User: The target is holo-[acyl-carrier-protein] synthase from candidate division Zixibacteria bacterium.
Target sequence: MNEENLQSSFFEKNVSLGVDIESIERFKEMISRFKRSTLKRIYTETELKYCFSKINPAPSLAARFAFKEAAFKALSPLGERIYHRQVEINNSSSGAPQARFVSEELNSKYLLKVTLSHSRHDAIAFVAAIKRDDS
Starting nanobody, numbered straight along its chain as the target is: EVQLVESGGGLVQTGGSLRLSCTASGSATFGSYMGWYRQVPGTQYELVAGILGSRLILYEDSVKGRFTISRDNAKNTLYLQMNSLKPEDTGMYYCAGGMRGSSTLSWGQGTQVTVSS

In silico complex, binder last:
Amino acid sequence: MNEENLQSSFFEKNVSLGVDIESIERFKEMISRFKRSTLKRIYTETELKYCFSKINPAPSLAARFAFKEAAFKALSPLGERIYHRQVEINNSSSGAPQARFVSEELNSKYLLKVTLSHSRHDAIAFVAAIKRDDS
Amino acid sequence: EVQLVESGGGLVQTGGSLRLSCTASGSATFGSYMGWYRQVPGTQYELVAGILGSRLILYEDSVKGRFTISRDNAKNTLYLQMNSLKPEDTGMYYCAGGMRGSSTLSWGQGTQVTVSS
Repeated sequence: MNEENLQSSFFEKNVSLGVDIESIERFKEMISRFKRSTLKRIYTETELKYCFSKINPAPSLAARFAFKEAAFKALSPLGERIYHRQVEINNSSSGAPQARFVSEELNSKYLLKVTLSHSRHDAIAFVAAIKRDDS
Repeated sequence: EVQLVESGGGLVQTGGSLRLSCTASGSATFGSYMGWYRQVPGTQYELVAGILGSRLILYEDSVKGRFTISRDNAKNTLYLQMNSLKPEDTGMYYCAGGMRGSSTLSWGQGTQVTVSS
């Protein structure tokens, strides 16, 4: 077995992917009447502060919801089921989005990688979940 | 053309129960966004209960534990079971849903719920 076959086998066992796409306008309309307490059931305070710092928060809110759905899809095959508030996107000092679990226990078990994009109409999130070594 | 049709509203005494139904007509099917909203006269619409994505269920705080949202994909129907009704639950209840293949949200015409003392 060559090294490429060994690397492929490792990725199949330890790396899982998820993707989700959300219509920005449909998402905005659905949540337009949500109370702050309802939004806190979906988003962390860090995420709400970031999204509402934008002139138009809807693309950022939709992208983060897509992230939470994509993260669930990526983690489920690895045996981890999550709620929306258990994962978040924080922006680094450079402004780049970084995915993490709210719980440090889960951060020690998995690495989350995310990329976000949106057009005028849709927001998409792509997530890779990577099992960490259990030492 | 998509029509959402609500039914099950009516007059009920405090402590009673009602079950609201919302069915999408035509060839449209519910996608990943659906919910029940209500409007008390003189106020804005508020979310009562919603199903967002494949698994997120949300309830307004004052109805949690009393109301249950559910869906039947085979019947293309969204339900709201309302138990232990109170006079403050009185209002017009609207179904809203994002249909597969649509970029917009669809709304029903509303069904009146009146809870008497």
Everything said here about binding is read from predicted structures; no experiment has measured any of it.
The starting nanobody is the first reference. I only have budget for variants that improve binding. Does L58F, in CDR2, qualify?

Model: It doesn't; binding is predicted to drop sharply. In the reference, the binder's Leu58 packs against the target's Phe34 and Ile42. With Phe58 the model no longer settles on a placement for the binder, so there are no new contacts to trust. Phenylalanine is bulkier than leucine and may not fit the space beside those two residues. The reference stays as it was.

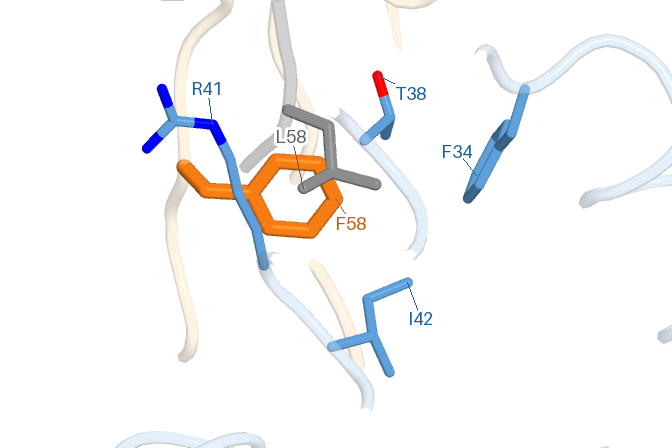
L58F, with the old side chain in gray, the new one in orange and the target's Phe34, Thr38, Arg41 and Ile42 in blue. Only one of the repeated predictions is pictured each time, with dashes for its possible hydrogen bonds; the text counts only contacts that most of the models share.

User: Would R55G, also in CDR2, likely compromise the hold of the binder on the target?

Model: Yes, the candidate is predicted to bind less well. The binder's Arg55 forms a salt bridge with the target's Glu69, packs on Phe72 and His84, and hydrogen-bonds to the backbone of Ile82. Gly55 makes no steady contact at all. Nearby, Tyr37 picks up Phe34, Ser54 picks up Phe72 and Leu56 picks up Tyr83, but Leu52 and Leu58 both lose Phe34, and Leu56 loses Ile42. The likeliest reason is that glycine has no side chain to pair with the acidic Glu69. R55G is dropped.

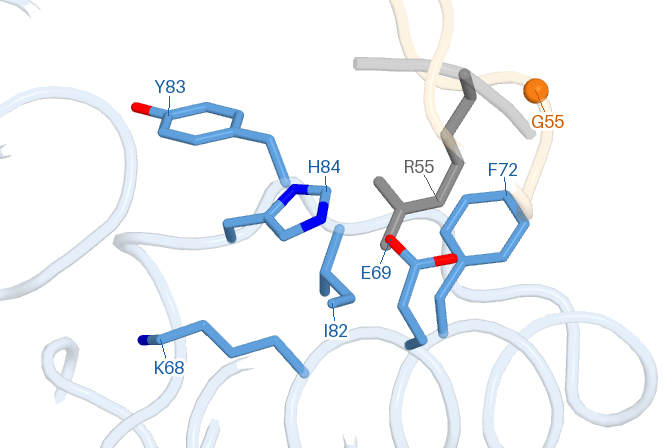
R55G, shown with the target's Lys68, Glu69, Phe72, Ile82, Tyr83 and His84.

User: Back at position 58, which direction does binding move with L58A?

Model: Downward, and by a large margin in the predictions. Leu58 in the reference fills space against the target's Phe34 and Ile42. The candidate with Ala58 has no placement the model is sure of, so its contacts can't be read. Alanine is also greasy but much smaller, so it probably leaves that space poorly filled. The reference keeps Leu58.

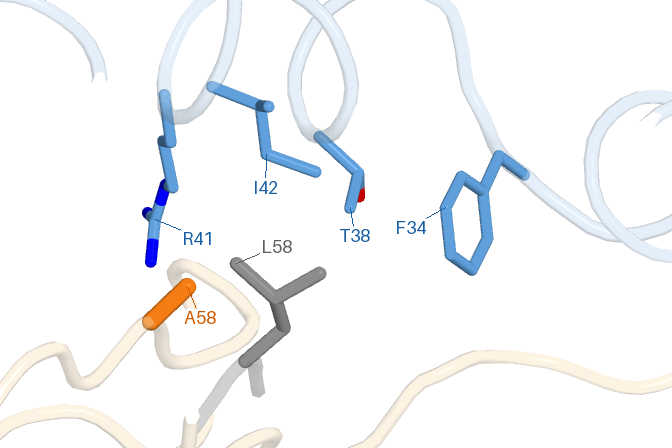
L58A, shown with the target's Phe34, Thr38, Arg41 and Ile42.

User: If we make Y33T in CDR1 and L58Q in CDR2 together, do we lose affinity?

Model: Yes, predicted affinity falls a long way. In the reference, Tyr33 hydrogen-bonds to the target's Glu22 and packs on Arg26 and Met30, while Leu58 packs on Phe34 and Ile42. With Thr33 and Gln58 in their place, the modelled complex is too uncertain to show what either one does. Gln58 puts a polar group where a greasy one sat against greasy neighbours, which may hurt, but the pair was tried together and the blame can't be divided. Neither swap is kept.

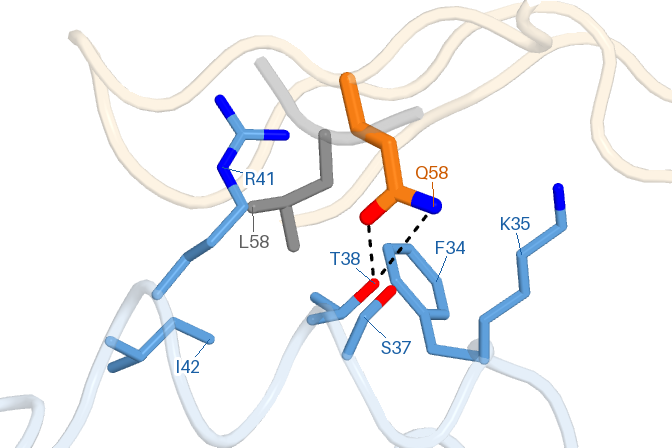
The L58Q half of the pair, shown with the target's Phe34, Lys35, Ser37, Thr38, Arg41 and Ile42.

User: My budget still covers only improvements. Do G35I in CDR1 and G53E in CDR2, made together, qualify?

Model: They don't; the pair is predicted to bind far worse. Gly35 has no steady contact with the target in the reference, and Gly53 only grazes Phe65 and Glu69. The candidate yields no dependable placement, so the old contacts are all there is to go on. A new acidic side chain close to the target's Glu69 could be repelled, yet the bulk added by Ile35 could equally be at fault. Both glycines stay.

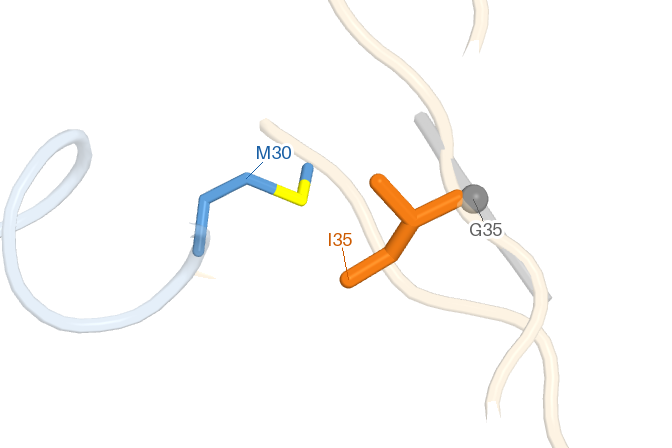
G35I, laid onto the earlier design's pose, shown with the target's Met30.

User: Would L105F, in CDR3, weaken the hold on the target?

Model: Unlikely; the hold is predicted to stay about the same. Leu105 packs on the target's Arg26, Glu29 and Met30, and its backbone hydrogen-bonds to Glu29. Phe105 packs on the same three residues but loses the backbone hydrogen bond. Both side chains are greasy and sizeable, which may be why the exchange costs so little. With no gain, the reference keeps Leu105.

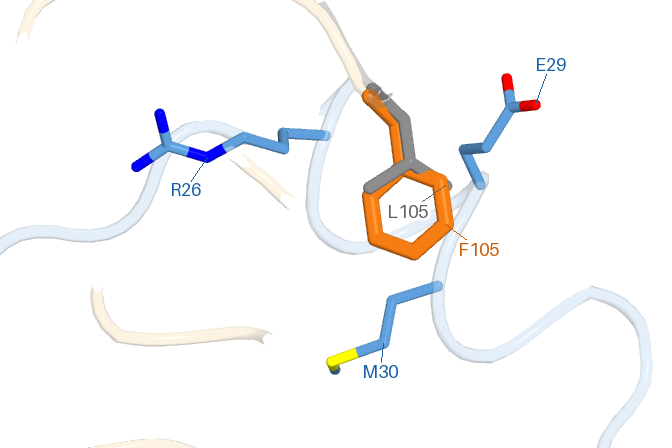
L105F, shown with the target's Arg26, Glu29 and Met30.

User: And L105R at the same position: which way does binding move?

Model: Down, steeply, according to the predictions. The reference's Leu105 has the contacts just described, with Arg26, Glu29 and Met30. For Arg105 the model finds no placement it can commit to. One plausible reason is charge: arginine brings a positive group next to the target's own Arg26, where an uncharged side chain sat before. The reference is unchanged.

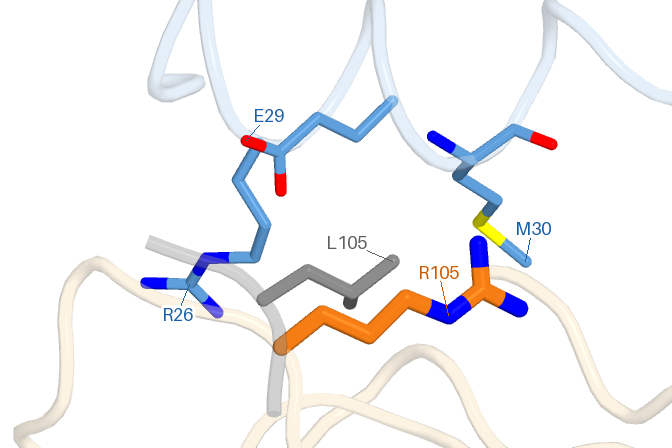
L105R, shown with the target's Arg26, Glu29 and Met30.

User: If we make Y33L in CDR1 on its own, do we lose affinity?

Model: Yes, affinity is predicted to fall. Tyr33 hydrogen-bonds to the target's Glu22 and packs on Arg26 and Met30; Leu33 does little more than graze Met30. The change spreads to the framework, where Tyr37 gives up its hydrogen bond to the backbone of Met30 and its packing on Arg33, gaining Phe34 instead, and Tyr45 also loses Arg33. Leucine's side chain can't hydrogen-bond to Glu22, which probably accounts for part of the loss. Tyr33 stays in the reference.

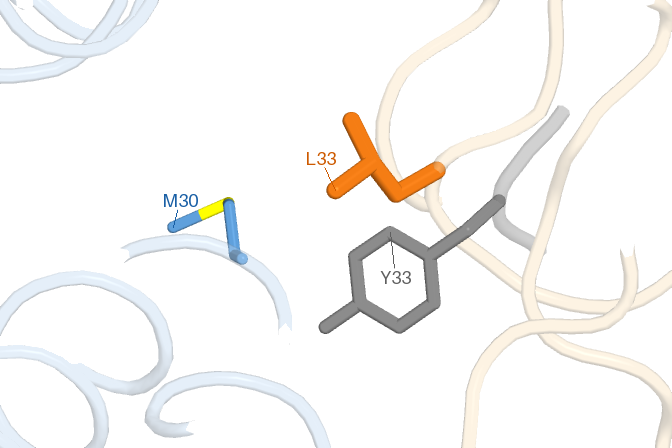
Y33L, with the old binder laid onto the new pose, shown with the target's Met30.

User: Is L58S, in CDR2, worth paying for if I only want improvements?

Model: No; predicted binding drops sharply. Leu58 packs on the target's Phe34 and Ile42, and with Ser58 the binder's placement becomes unreliable. Serine is both smaller and more polar than leucine, so it likely offers those greasy residues too little. The reference holds on to Leu58.

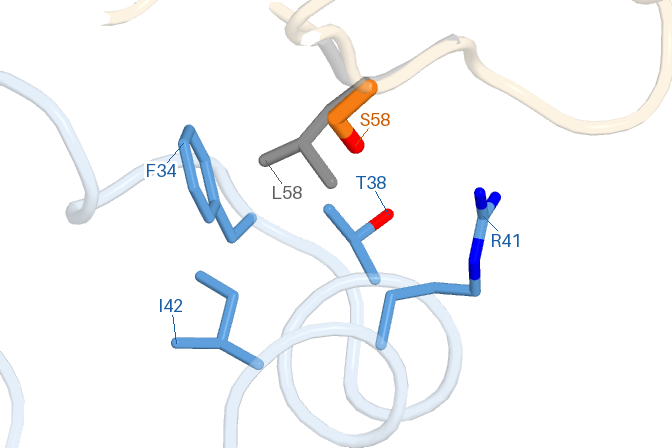
L58S, laid onto the earlier design's pose, shown with the target's Phe34, Thr38, Arg41 and Ile42.

User: Would T104R, in CDR3, compromise the binder's grip?

Model: Yes, it is predicted to bind less well. The contacts don't really explain it: Thr104 lightly touches the target's Arg26, and Arg104 lightly touches Arg26 and Glu29. Placing a second positive charge near Arg26 may be unfavourable, but that is only a guess. Thr104 remains.

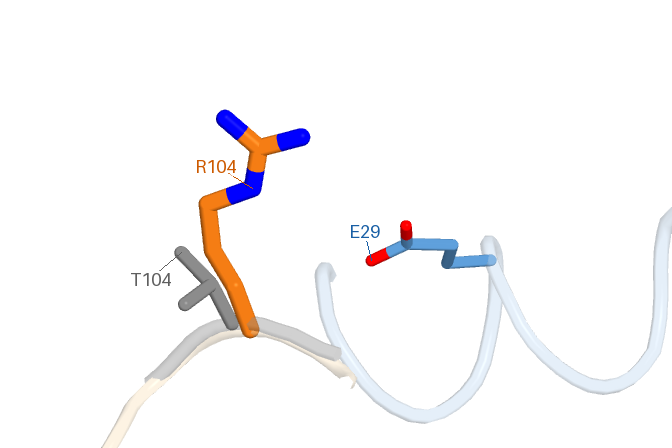
T104R, shown with the target's Glu29.

User: Which direction does binding move with I57S, in CDR2?

Model: Nowhere much; it is predicted to stay flat. Ile57 only brushes the target's Arg41, and Ser57 has no steady contact. Two neighbours shift as well: Leu56 no longer packs on Ile42, and the backbone hydrogen bond from Leu105 to Glu29 disappears. Ile57 had little contact to lose, which fits the small effect. The swap is not adopted.

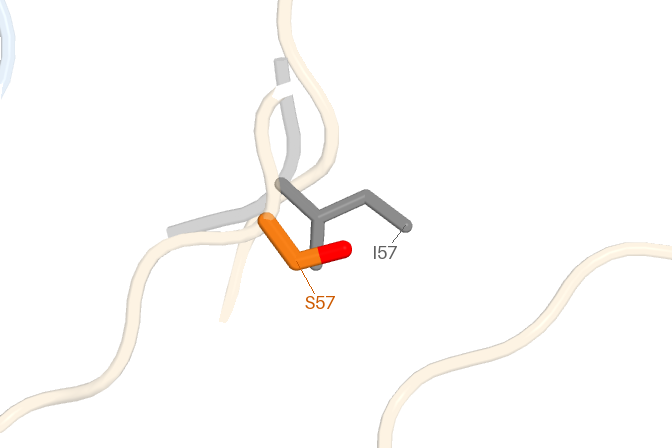
I57S, where no target residue is close enough to be drawn.

User: If we make S103R, in CDR3, do we lose affinity?

Model: No, the prediction is that we gain it. Ser103 just skims the target's Ser23, Glu25 and Arg26. Arg103 forms a salt bridge with Asp122 and packs on Ser23 and His121, while its backbone hydrogen-bonds to Ser23 and to the backbone of Arg26. A long, positively charged side chain probably suits this spot because it can reach the acidic Asp122. S103R is carried forward, and the candidate becomes the reference.

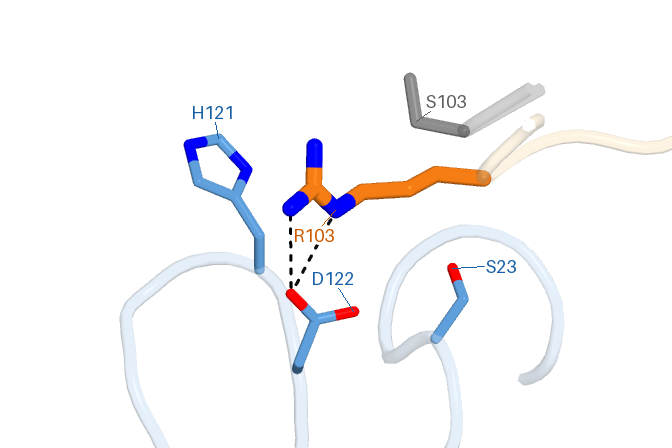
S103R, shown with the target's Ser23, His121 and Asp122.

User: From that new reference, do R103N and L105H, both in CDR3, qualify as an improvement when made together?

Model: They don't; binding is predicted to be far worse. Asn103 keeps only a light touch on the target's Arg26, losing the salt bridge to Asp122, the packing on Ser23 and His121, and both backbone hydrogen bonds. His105 still packs on Arg26 and Glu29 but loses Met30 and the backbone hydrogen bond to Glu29. Thr104, between them, stops packing on Glu25. Asparagine has no charge to offer Asp122, a likely part of the problem, though the share due to each swap is unknown. Arg103 and Leu105 stay.

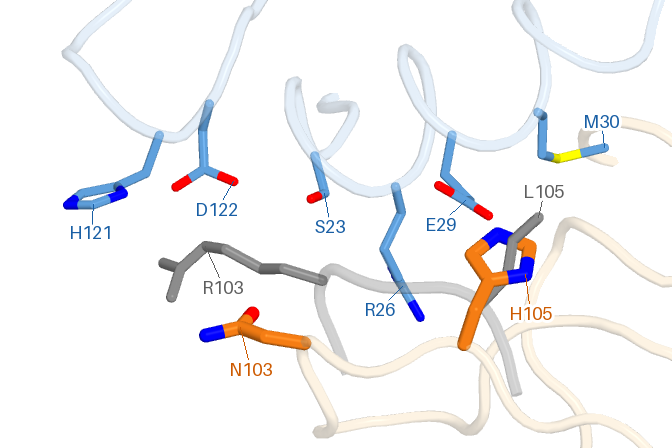
R103N and L105H, shown with the target's Ser23, Arg26, Glu29, Met30, His121 and Asp122.

User: Would S32R in CDR1 plus Y59L in CDR2 likely compromise the hold?

Model: Unlikely; the hold is predicted to tighten. Ser32 has no steady contact in the reference, whereas Arg32 forms salt bridges with the target's Asp20, Glu22 and Glu69. Tyr59 barely meets Arg41; Leu59 hydrogen-bonds to it through its backbone. Arg55 also gains packing on His84. A positive charge among three acidic residues is a sensible explanation, but the swaps came as a pair, so Leu59's contribution remains open. Both are carried forward into the new reference.

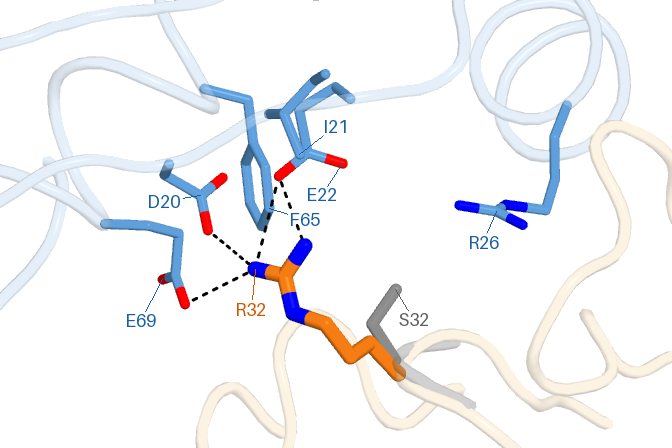
S32R, shown with the target's Asp20, Ile21, Glu22, Arg26, Phe65 and Glu69.

User: With Arg32 and Leu59 in place, which direction does Y33N in CDR1 move binding?

Model: Upward, in the predictions. Tyr33 hydrogen-bonds to the target's Glu22 and packs on Arg26, Phe27, Met30 and Phe65. Asn33 keeps only Met30 and Phe65. Around it, Arg32 gains a hydrogen bond to the backbone of Ile21, though it also sits near the like-charged Lys73, and Leu52 gains Ile42. Against that, Leu56 loses Ile42, Arg103 loses its backbone hydrogen bond with Arg26, and Thr104 loses Glu25. The tally doesn't clearly explain a gain; perhaps the smaller asparagine gives Arg32 more room. Y33N is carried forward.

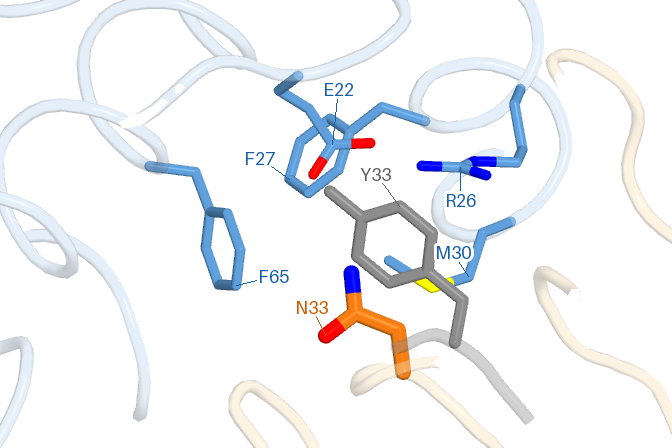
Y33N, shown with the target's Glu22, Arg26, Phe27, Met30 and Phe65.

User: So which design is best overall, and how does it compare with the start?

Model: The last reference, carrying S103R, S32R, Y59L and Y33N. It is predicted to bind far better than the starting nanobody, and its modelled interface is confident.
Final sequence: EVQLVESGGGLVQTGGSLRLSCTASGSATFGRNMGWYRQVPGTQYELVAGILGSRLILLEDSVKGRFTISRDNAKNTLYLQMNSLKPEDTGMYYCAGGMRGSRTLSWGQGTQVTVSS

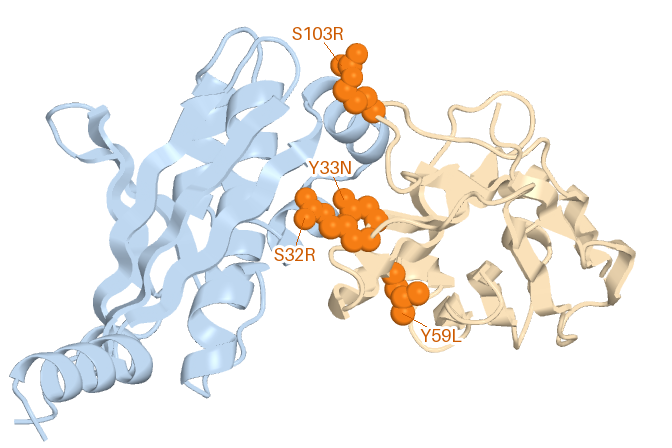
The whole final complex, with the target in pale blue, the binder in pale orange, and the side chains that differ from the start as orange spheres.

User: What does this target want from a binder?

Model: The predictions favor positive charge aimed at its acidic residues, and well-fitted greasy side chains beside its greasy ones.

Arginine is the pick at three binder positions. Arg55 pairs with the target's Glu69, and removing its side chain costs binding. Arg32 reaches Asp20, Glu22 and Glu69, though its benefit was only seen together with Leu59. Arg103 helps by itself, but its salt bridge to Asp122 is absent from the final model, where packing on Ser23 and His121 and a backbone hydrogen bond to Ser23 remain. Positive charge is not welcome everywhere: arginine at 104 or 105, near the target's Arg26, is predicted to hurt.

Position 58 wants leucine. Phenylalanine, alanine and serine each fare far worse there, as does glutamine when paired with Y33T, so both size and greasiness seem to matter beside Phe34 and Ile42. Position 105 wants a large greasy side chain: leucine and phenylalanine come out level, while histidine fails only in company with R103N, leaving its own effect unclear.

Position 33 depends on its surroundings. Leucine is worse than tyrosine in the starting design, yet asparagine is better than tyrosine once Arg32, Leu59 and Arg103 are present; nobody can say from this whether asparagine would help without them. Position 57 tolerates serine, so it is a poor place to look for gains. Changing Gly35 and Gly53 together, to isoleucine and glutamate, is best avoided, though which one does the damage is unresolved.